# Side-chain replacements in a minibinder against D,D-heptose 1,7-bisphosphate phosphatase

The binder covers an exposed strand, the helix beside it and the loop joining them on D,D-heptose 1,7-bisphosphate phosphatase from Candidatus Rokubacteria bacterium. This surface offers both backbone hydrogen-bonding groups and nonpolar side chains.

Target sequence: MSAPKRALFVDWGGTLARTRDNRTVVDAAGHPVLMPNVTATLRRERPRYDLCFIVSNQARISKGEISDAEVIGRFAWANGQLGGPFTGWRLCPHTDADACDCRKPRPGMFLELARLHGVDLSASTHVGDSEKDRDAAAAAGVGTFVWARDFFAWADAPSRE

Starting binder sequence: MEIVEIKFGDKEAKVDLKELKNVIMFHSGFDIDKFIEYLSKYGFTLTKEEAIELLQEIIEEYLK

Folding the sequences together gives this model.
């Protein structure tokens, strides 16, 4: 009988990858531009968890503005650049109007990954940059939510001064 | 049925494109360990890093 697994769930836009107007910023080669300190932080933090997943709302897919293959290609490229920390990912292609169970702040992506991988959600962490991330984590029973700016120690983190 | 060829190093295999797409792109997600398991059925023994490289090549060649 295997022990319950701790997962690190990480948002994409504004967390792992820089965004502008809700679009991933890409460089001249078409690759996503990673947020500051992502590589160093994941190298340090990833070993504290059994599993690591990207969980991302990607409504532009259902709007026909980007293909799922292109989004998955960005995730795969980032995974390679970061040394392969991700066990996998879930994306939600739906808009708010689609009334799906997966679009954050609904918990569906977390719940499905937990069922598939034997995750103890109460022992797991979600990192995100929006209230939708925090609320999805709470709804799923993820034990710890961390703001991306705090997790990655970005220069604009709240001052204690 | 559309059969495509995937290659890594000296190994190559012919796979059903629909089956490959389902492993890589099913709408709800991706699992690196399941992808490696799928590839092992075709004789590939890849590290996670190698599987990620192959994934990127498959996306560029067959899924764009």
């Amino acid at each position: 009988m295997s022990a319950p697994k701790r997962a690190l769930f990480v948002d994409w836009g504004g967390t792992l990858a820089r965004t502008r107007d809700n679009r991933t910023v890409v460089d001249a080669a078409g690759h996503p531009v990673l947020m500051p300190n992502v590589t160093a932080t994941l190298r340090r933090e990833r070993p504290r968890y059994d599993l690591c997943f990207i969980v991302s709302n990607q409504a532009r897919i259902s709007k026909g503005e980007i293909s799922d293959a292109e989004v998955i290609g960005r995730f795969a490229w980032a995974n390679g650049q970061l040394g392969g920390p991700f066990t996998g990912w879930r994306l939600c292609p739906h808009t708010d109007a689609d009334a799906c169970d997966c679009r954050k702040p609904r918990p569906g992506m977390f719940l499905e990954l937990a069922r598939l991988h034997g995750v103890d959600l109460s022992a797991s962490t979600h990192v995100g940059d929006s209230e939708k991330d925090r609320d999805a984590a709470a709804a799923a029973g993820v034990g710890t939510f961390v703001w991306a700016r705090d997790f990655f120690a970005w220069a604009d983190a709240p001052s204690r001064e | 049925m559309e059969i495509v060829e995937i290659k890594f190093g000296d190994k190559e295999a012919k796979v059903d494109l629909k089956e490959l797409k389902n492993v890589i792109m099913f709408h709800s997600g991706f699992d690196i360990d399941k992808f490696i398991e799928y590839l092992s059925k075709y004789g590939f023994t890849l590290t996670k890093e190698e599987a990620i490289e192959l994934l990127q090549e498959i996306i560029e060649e067959y899924l764009k």

All structures and changes in binding are computed predictions, not laboratory measurements. Replacements are always in the 64-residue binder, and every residue numbered above 64 belongs to the target.

## 1. Ser28 to Gly, Phe30 to Tyr

In the starting binder, loop residue Ser28 grazes the target's Trp89, Arg90 and Leu91. Phe30, in the third strand, rests against Trp89, and their backbones share a hydrogen bond.

The mutant is a poorer predicted binder and is dropped. It has no reliable placement on the target, so contacts cannot explain the result.

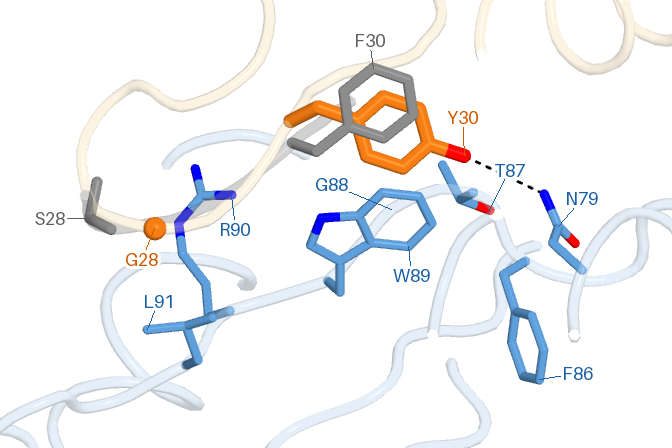
Ser28 to Gly and Phe30 to Tyr, with old side chains in gray, new ones in orange, and target residues including Trp89, Arg90 and Leu91 in blue. Each close-up shows one of several predicted models, with close polar atoms joined by dashes; the discussion ignores those that don't recur across predictions.

## 2. Phe30 to Tyr, Asp31 to Glu

Phe30 pairs with the target's Trp89, while its strand neighbor Asp31 hydrogen-bonds to His117.

Computed binding goes down, and the starting design stays. The bound arrangement is again uncertain. Tyr30 is common to both mutants so far, which makes it a suspect, but neither isolates it.

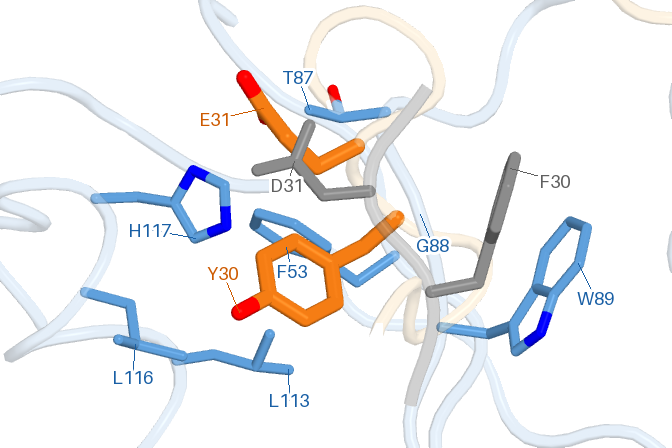
Phe30 to Tyr and Asp31 to Glu, overlaid on the earlier design's pose near target Trp89 and His117.

## 3. Leu17 to Lys, Ser28 to His, Ile32 to Met, Leu55 to Thr

Leu17, in the first helix, has no consistent target contact, and Ser28 only skims the target strand. Ile32, in the second helix, meets Thr87 through packing and a backbone hydrogen bond. Leu55, in the third, lies against Ala76 and Trp89.

The combination is predicted to improve binding and becomes the best design so far. His28 forms a backbone hydrogen bond with Leu91 and fits against Leu91 and Pro93. Met32 keeps only the backbone bond, and Thr55 just reaches Ala76. Elsewhere, binder Lys48 gains a hydrogen bond to Gly84, and Gln56 meets Trp77. Longer strand pairing at position 28 is a plausible cause, although no replacement is tested alone.

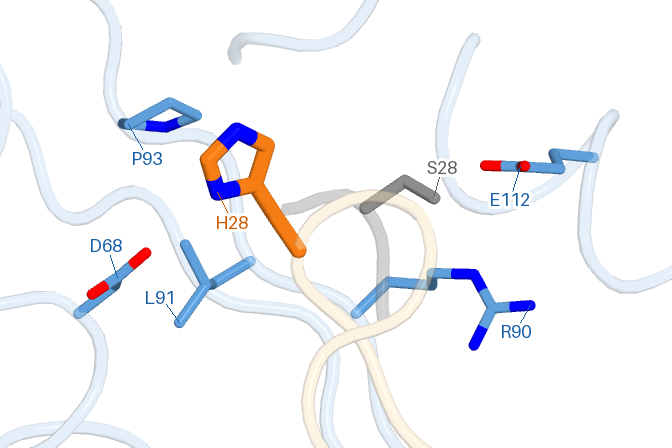
Ser28 to His beside target Asp68, Leu91 and Pro93.

## 4. Lys48 to Trp

Lys48, in the binder's third helix, touches Gly84 in the target loop and hydrogen-bonds to its backbone.

Computed binding goes up sharply, and the replacement is kept. Trp48 preserves the hydrogen bond and lies against Thr87. The indole probably suits this loop because it combines a hydrogen-bond donor with a broad, rigid packing surface that lysine lacks.

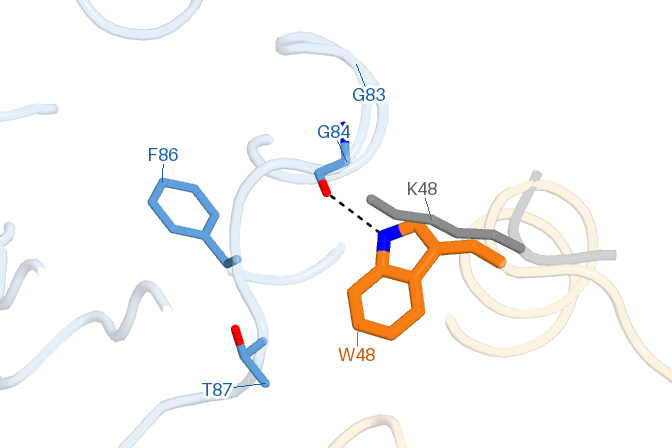
Lys48 to Trp near target Gly84, Phe86 and Thr87.

## 5. Asp31 to Trp, Met32 to His

Asp31 at this stage forms a salt bridge with the target's Arg90 and a hydrogen bond to His117. Met32 pairs with the Thr87 backbone.

This mutant is a far poorer predicted binder and is discarded. With no dependable model of the complex, the cause is open. A bulky ring may fit badly between Arg90 and His117, or histidine may unsettle the second helix.

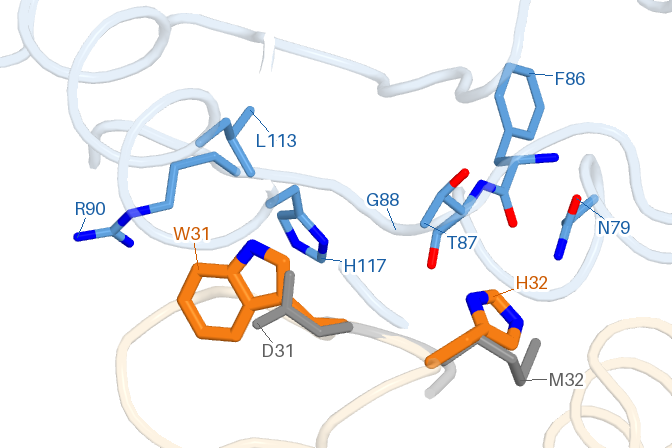
Asp31 to Trp and Met32 to His near target Thr87, Arg90 and His117.

## 6. His27 to Asn, Lys64 to Leu

Loop residue His27 brushes the target's Leu91. Lys64, at the binder's C terminus, makes only faint contact with Ala69 and Glu70.

The pair is predicted to improve binding, and both replacements carry forward. Leu64 settles against Ala69 and Glu70, whereas Asn27 only grazes Glu112. Closer packing along the target helix is the likelier explanation, though the two effects are not separated.

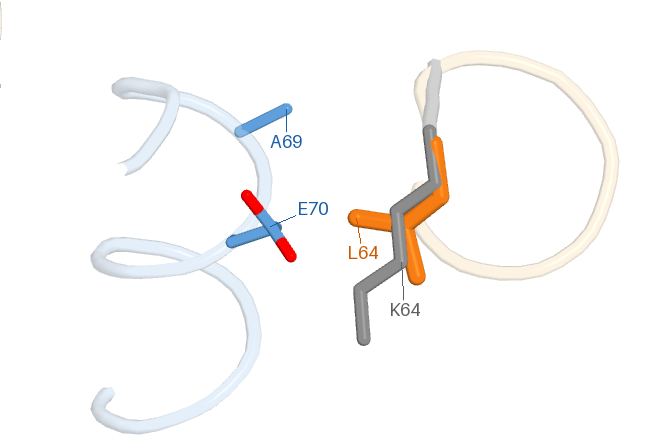
Lys64 to Leu beside target Ala69 and Glu70.

## 7. Gly29 to Ser, Phe30 to Trp

In the binder's third strand, Gly29 lightly contacts Trp89 and Arg90. Phe30 pairs with Trp89 and here also hydrogen-bonds to Arg90 through its backbone.

Computed binding goes down, so neither replacement is kept. Ser29 leans on Arg90. Trp30 retains the Trp89 contacts and reaches Gly88, but loses the Arg90 bond. The larger side chains may crowd the paired strands.

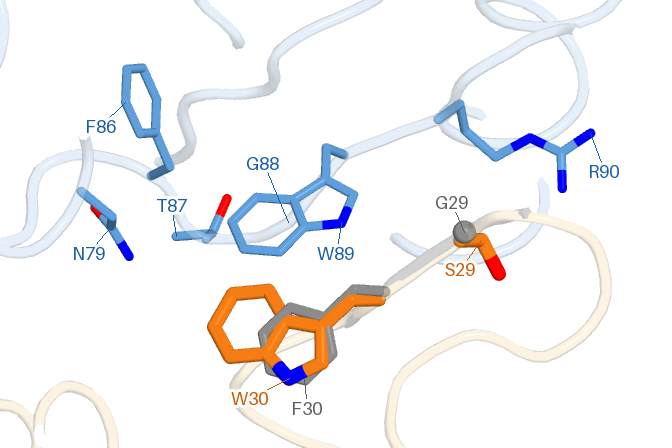
Gly29 to Ser and Phe30 to Trp along target Gly88, Trp89 and Arg90.

## 8. Asp33 to Asn, Ile52 to Val

Asp33, in the second helix, is in marginal contact with the target's His117. Ile52, in the third, rests on Gly84.

The result is a better predicted binder and the new best design so far. Val52 contacts both Asn79 and Gly84, and Asn33 skims Thr87. Arg90 now bonds to the backbone of binder Asn27 instead of Phe30, while Asp31 loses its salt bridge and its His117 hydrogen bond, suggesting that these are dispensable. The smaller valine may seat the helix better, although removing the charge at position 33 could also contribute.

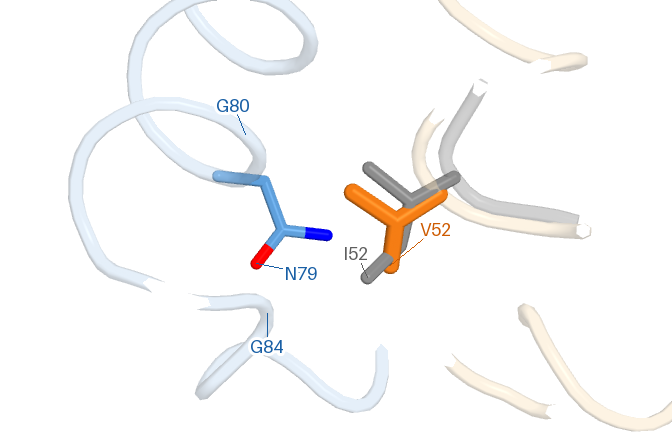
Ile52 to Val near target Asn79, Gly80 and Gly84.

## 9. Met25 to Val, Leu63 to Gly

Met25, in the first helix, spans the target's Asp68, Ala69 and Ile72. Leu63, at the end of the third helix, only brushes Ala69.

These replacements are predicted to impair binding severely and are dropped. Gly63 remains near Ala69, but Val25 and Leu64 both lose their packing there. Binder His28 also loses Asp68, and Asn27 its bond to Arg90. Valine's shorter reach and a helix end loosened by glycine could each be responsible.

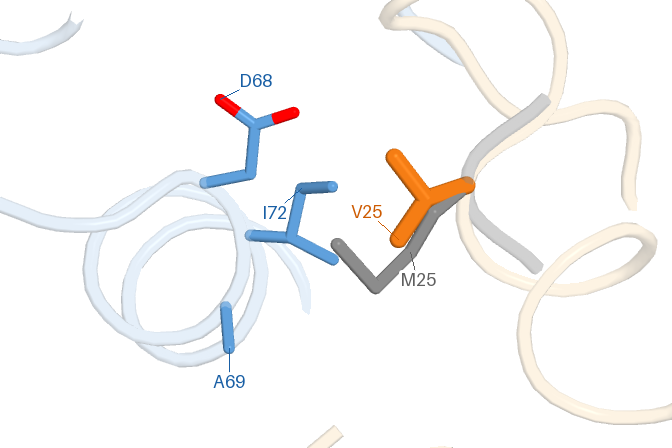
Met25 to Val beside target Asp68, Ala69 and Ile72.

## 10. Phe30 to Trp

Phe30 holds the target's Trp89 through backbone pairing and packing.

Computed binding goes down with this single replacement, and Phe30 stays. Trp30 keeps those contacts and adds Gly88 and a backbone bond to Arg90, while Asp31 regains its salt bridge and hydrogen bond. However, Asn27 loses its Arg90 bond, and binder Lys34 comes close to that similarly charged residue. The larger ring may shift the strand unfavorably despite the added contacts.

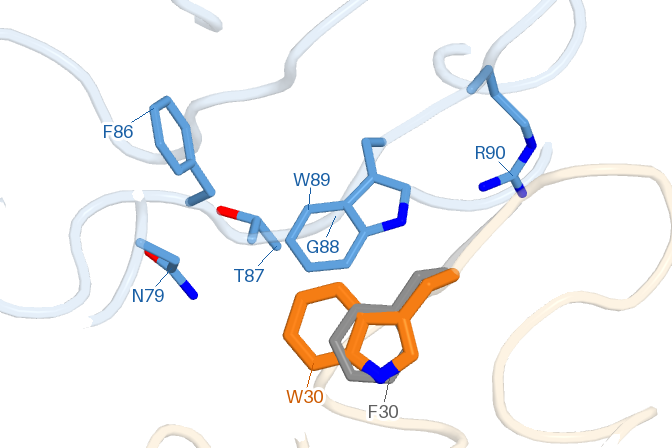
Phe30 to Trp near target Gly88, Trp89 and Arg90.

## 11. Phe8 to Ile, Leu63 to Phe

Phe8, in the first strand, has no lasting target contact, and Leu63 sits at the fringe near Ala69.

Predicted binding is essentially unchanged, and the best design so far stands. The new residues are just as peripheral, which probably explains the result. Binder Met25 loses contact with Asp68 at no evident cost.

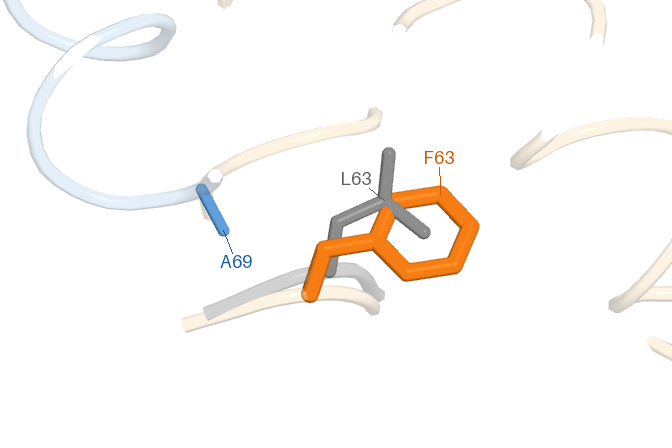
Leu63 to Phe near target Ala69.

## 12. Asn27 to Leu, Met32 to Pro, Gln56 to Lys, Leu64 to Lys

The backbones of Asn27 and Met32 hydrogen-bond to Arg90 and Thr87, respectively. Along the target helix, Gln56 lies against Ala76 and Trp77, and Leu64 against Ala69 and Glu70.

The mutant is a much poorer predicted binder and is set aside. Its position on the target is unresolved. Proline lacks a backbone NH and could disrupt pairing with Thr87, but any of the replacements may contribute.

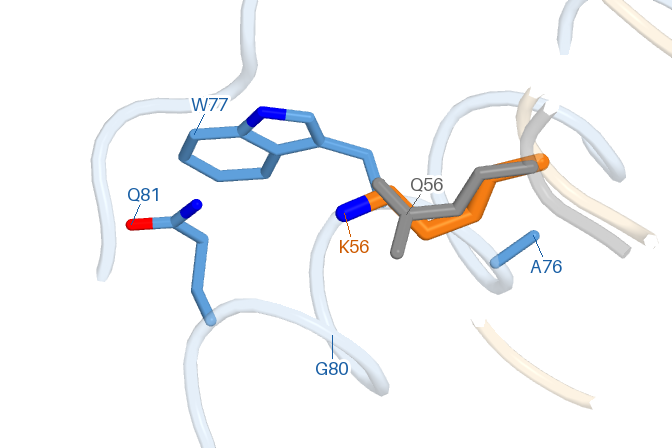
Gln56 to Lys, overlaid on the earlier design's pose near target Ala76, Trp77 and Gly80.

## 13. Met25 to Ser, Phe30 to Tyr

Met25 covers Asp68, Ala69 and Ile72 on the target helix, and Phe30 pairs with Trp89 on the strand.

Together the replacements are predicted to impair binding, and neither is retained. Tyr30 preserves the Trp89 contacts. Ser25 exchanges methionine's packing for a hydrogen bond to Asp68, which binder His28 no longer touches. That bond probably fails to make up for the lost nonpolar contact, though tyrosine may carry its own cost.

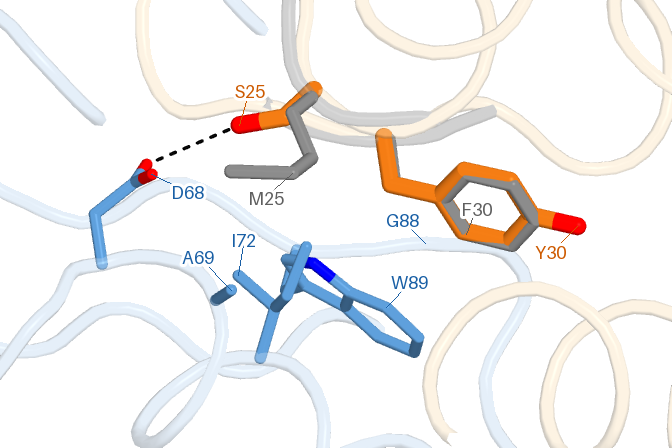
Met25 to Ser and Phe30 to Tyr with target Asp68, Ala69, Ile72 and Trp89.

## 14. His28 to Val, Gln56 to Met

His28 pairs with the Leu91 backbone and sits among the target's Asp68, Leu91 and Pro93. Gln56 contacts Ala76 and Trp77.

Computed binding goes down steeply, and the mutant is rejected. Val28 keeps the backbone bond, Leu91 and Pro93 but misses Asp68, while Met56 adds Gly80. The Asn27 bond to Arg90 and the Val52 contact with Gly84 disappear. Backbone pairing alone thus seems insufficient, and either replacement may alter how the binder sits.

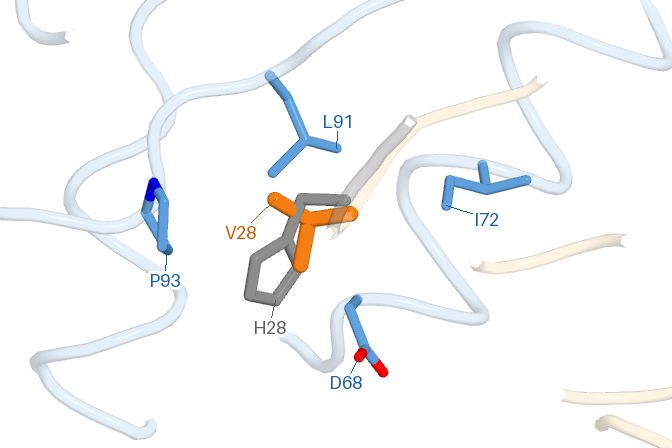
His28 to Val among target Asp68, Ile72, Leu91 and Pro93.

## 15. Asn27 to Gln, Phe30 to Tyr

Asn27 bonds through its backbone to the target's Arg90, next to where Phe30 meets Trp89.

This pair gives a poorer predicted binder and is not adopted. Gln27 loses the bond and only skims Arg90 and Glu112. Tyr30 maintains the pairing, but binder Val52 leaves Gly84. The lost contacts may matter, although every mutant with Tyr30 so far has fared worse, whatever accompanies it.

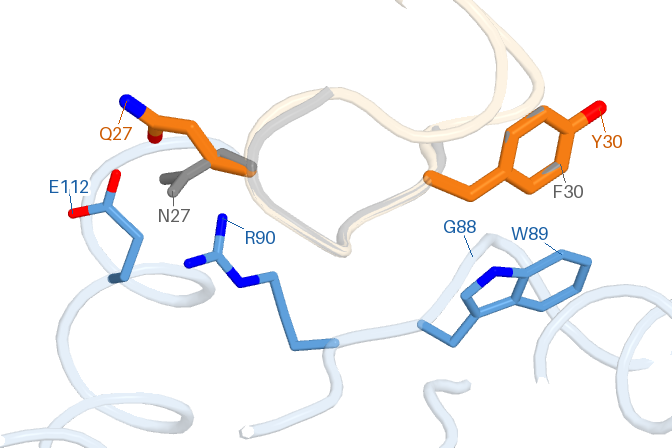
Asn27 to Gln and Phe30 to Tyr near target Trp89, Arg90 and Glu112.

## 16. Phe30 to Ile, Trp48 to Asp

Phe30 lies on the target's Trp89, while Trp48 hydrogen-bonds to Gly84 and covers Thr87.

The replacements are predicted to impair binding greatly, so both aromatic residues stay. No trustworthy bound structure emerges. Aspartate offers neither the indole's donor nor its surface, a likely penalty given mutant 4, but Ile30 may add to it.

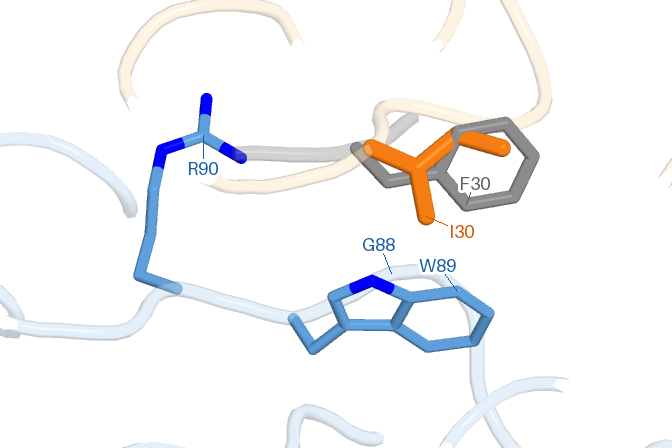
Phe30 to Ile beside target Gly88, Trp89 and Arg90.

## 17. Val52 to Thr, Leu63 to Glu

Both positions are in the binder's third helix, where Val52 fits against Asn79 and Gly84 and Leu63 grazes Ala69.

Computed binding goes far down, leaving the best design so far in place. Thr52 keeps valine's contacts, but Glu63 has no stable partner, Leu64 leaves Ala69 and Glu70, and Met25 loses Asp68. Repulsion from the target's acidic Asp68 and Glu70 may displace the helix end. Partly burying the threonine hydroxyl could also be costly.

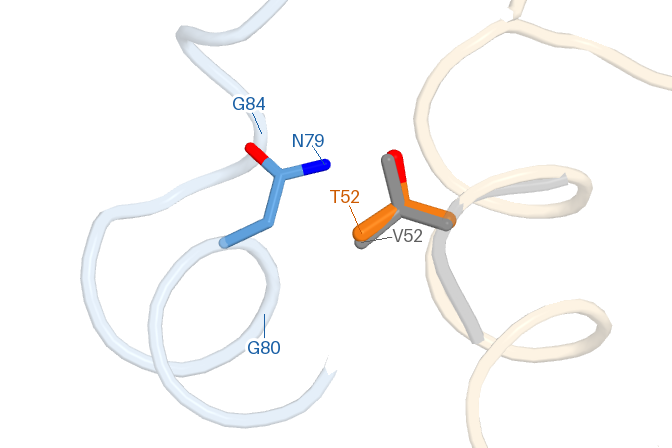
Val52 to Thr near target Asn79, Gly80 and Gly84.

## 18. Phe44 to Leu

Phe44 lies in a binder loop with no persistent target contact.

Computed binding stays about the same, and the replacement is not kept. Leu44 also remains off the interface, where a conservative change would be expected to matter little.

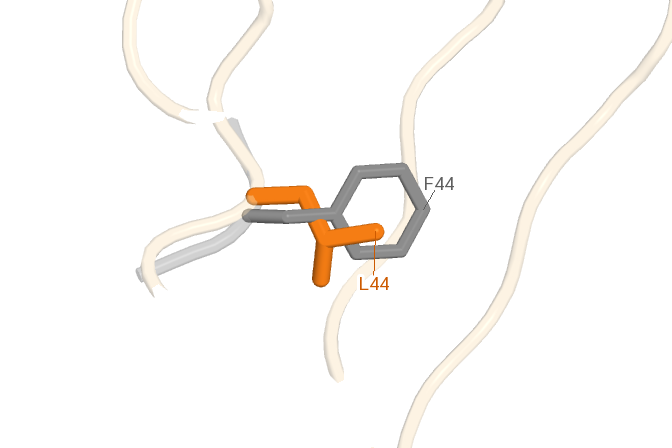
Phe44 to Leu, with no target residue near enough to show.

## The best design and what the target favors

The best design overall is mutant 8, a far better predicted binder than the start, with a confidently modelled interface. It carries Leu17 to Lys, His27 to Asn, Ser28 to His, Ile32 to Met, Asp33 to Asn, Lys48 to Trp, Ile52 to Val, Leu55 to Thr and Lys64 to Leu.

Final binder sequence: MEIVEIKFGDKEAKVDKKELKNVIMFNHGFDMNKFIEYLSKYGFTLTWEEAVELTQEIIEEYLL

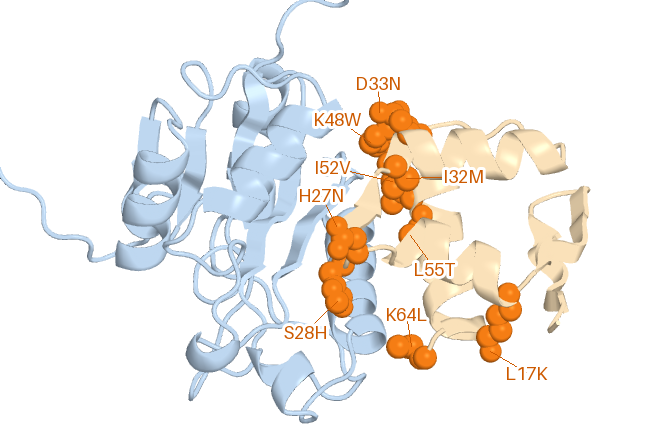
The whole final complex, with the target in pale blue, the binder in pale orange and side chains that differ from the start as orange spheres.

The predictions favor a binder that extends the target's sheet, with the backbones of positions 28, 30 and 32 bonded to Leu91, Trp89 and Thr87. Among the residues tried, they prefer Phe at 30 and, less certainly, His at 28, which also reaches Asp68 and Pro93. Alongside, Asn27 bonds to Arg90 through its backbone, and Asp31 touches His117 without needing a salt bridge.

At the target loop, the predictions favor a large aromatic hydrogen-bond donor at 48, where Trp gives the only gain traced to a single replacement, and a small nonpolar residue such as Val at 52. The target helix is covered by the long, nonpolar Met25, together with Gln56, Leu64 and the untested Ile59, which lies against Ile72 and Gly73.

Trp at 30 is disfavored on its own. Evidence from combined replacements also argues against Tyr or Ile at 30, short side chains at 25, Val at 28, bulk at 31, Pro at 32, Asp at 48, and Gly or Glu at 63.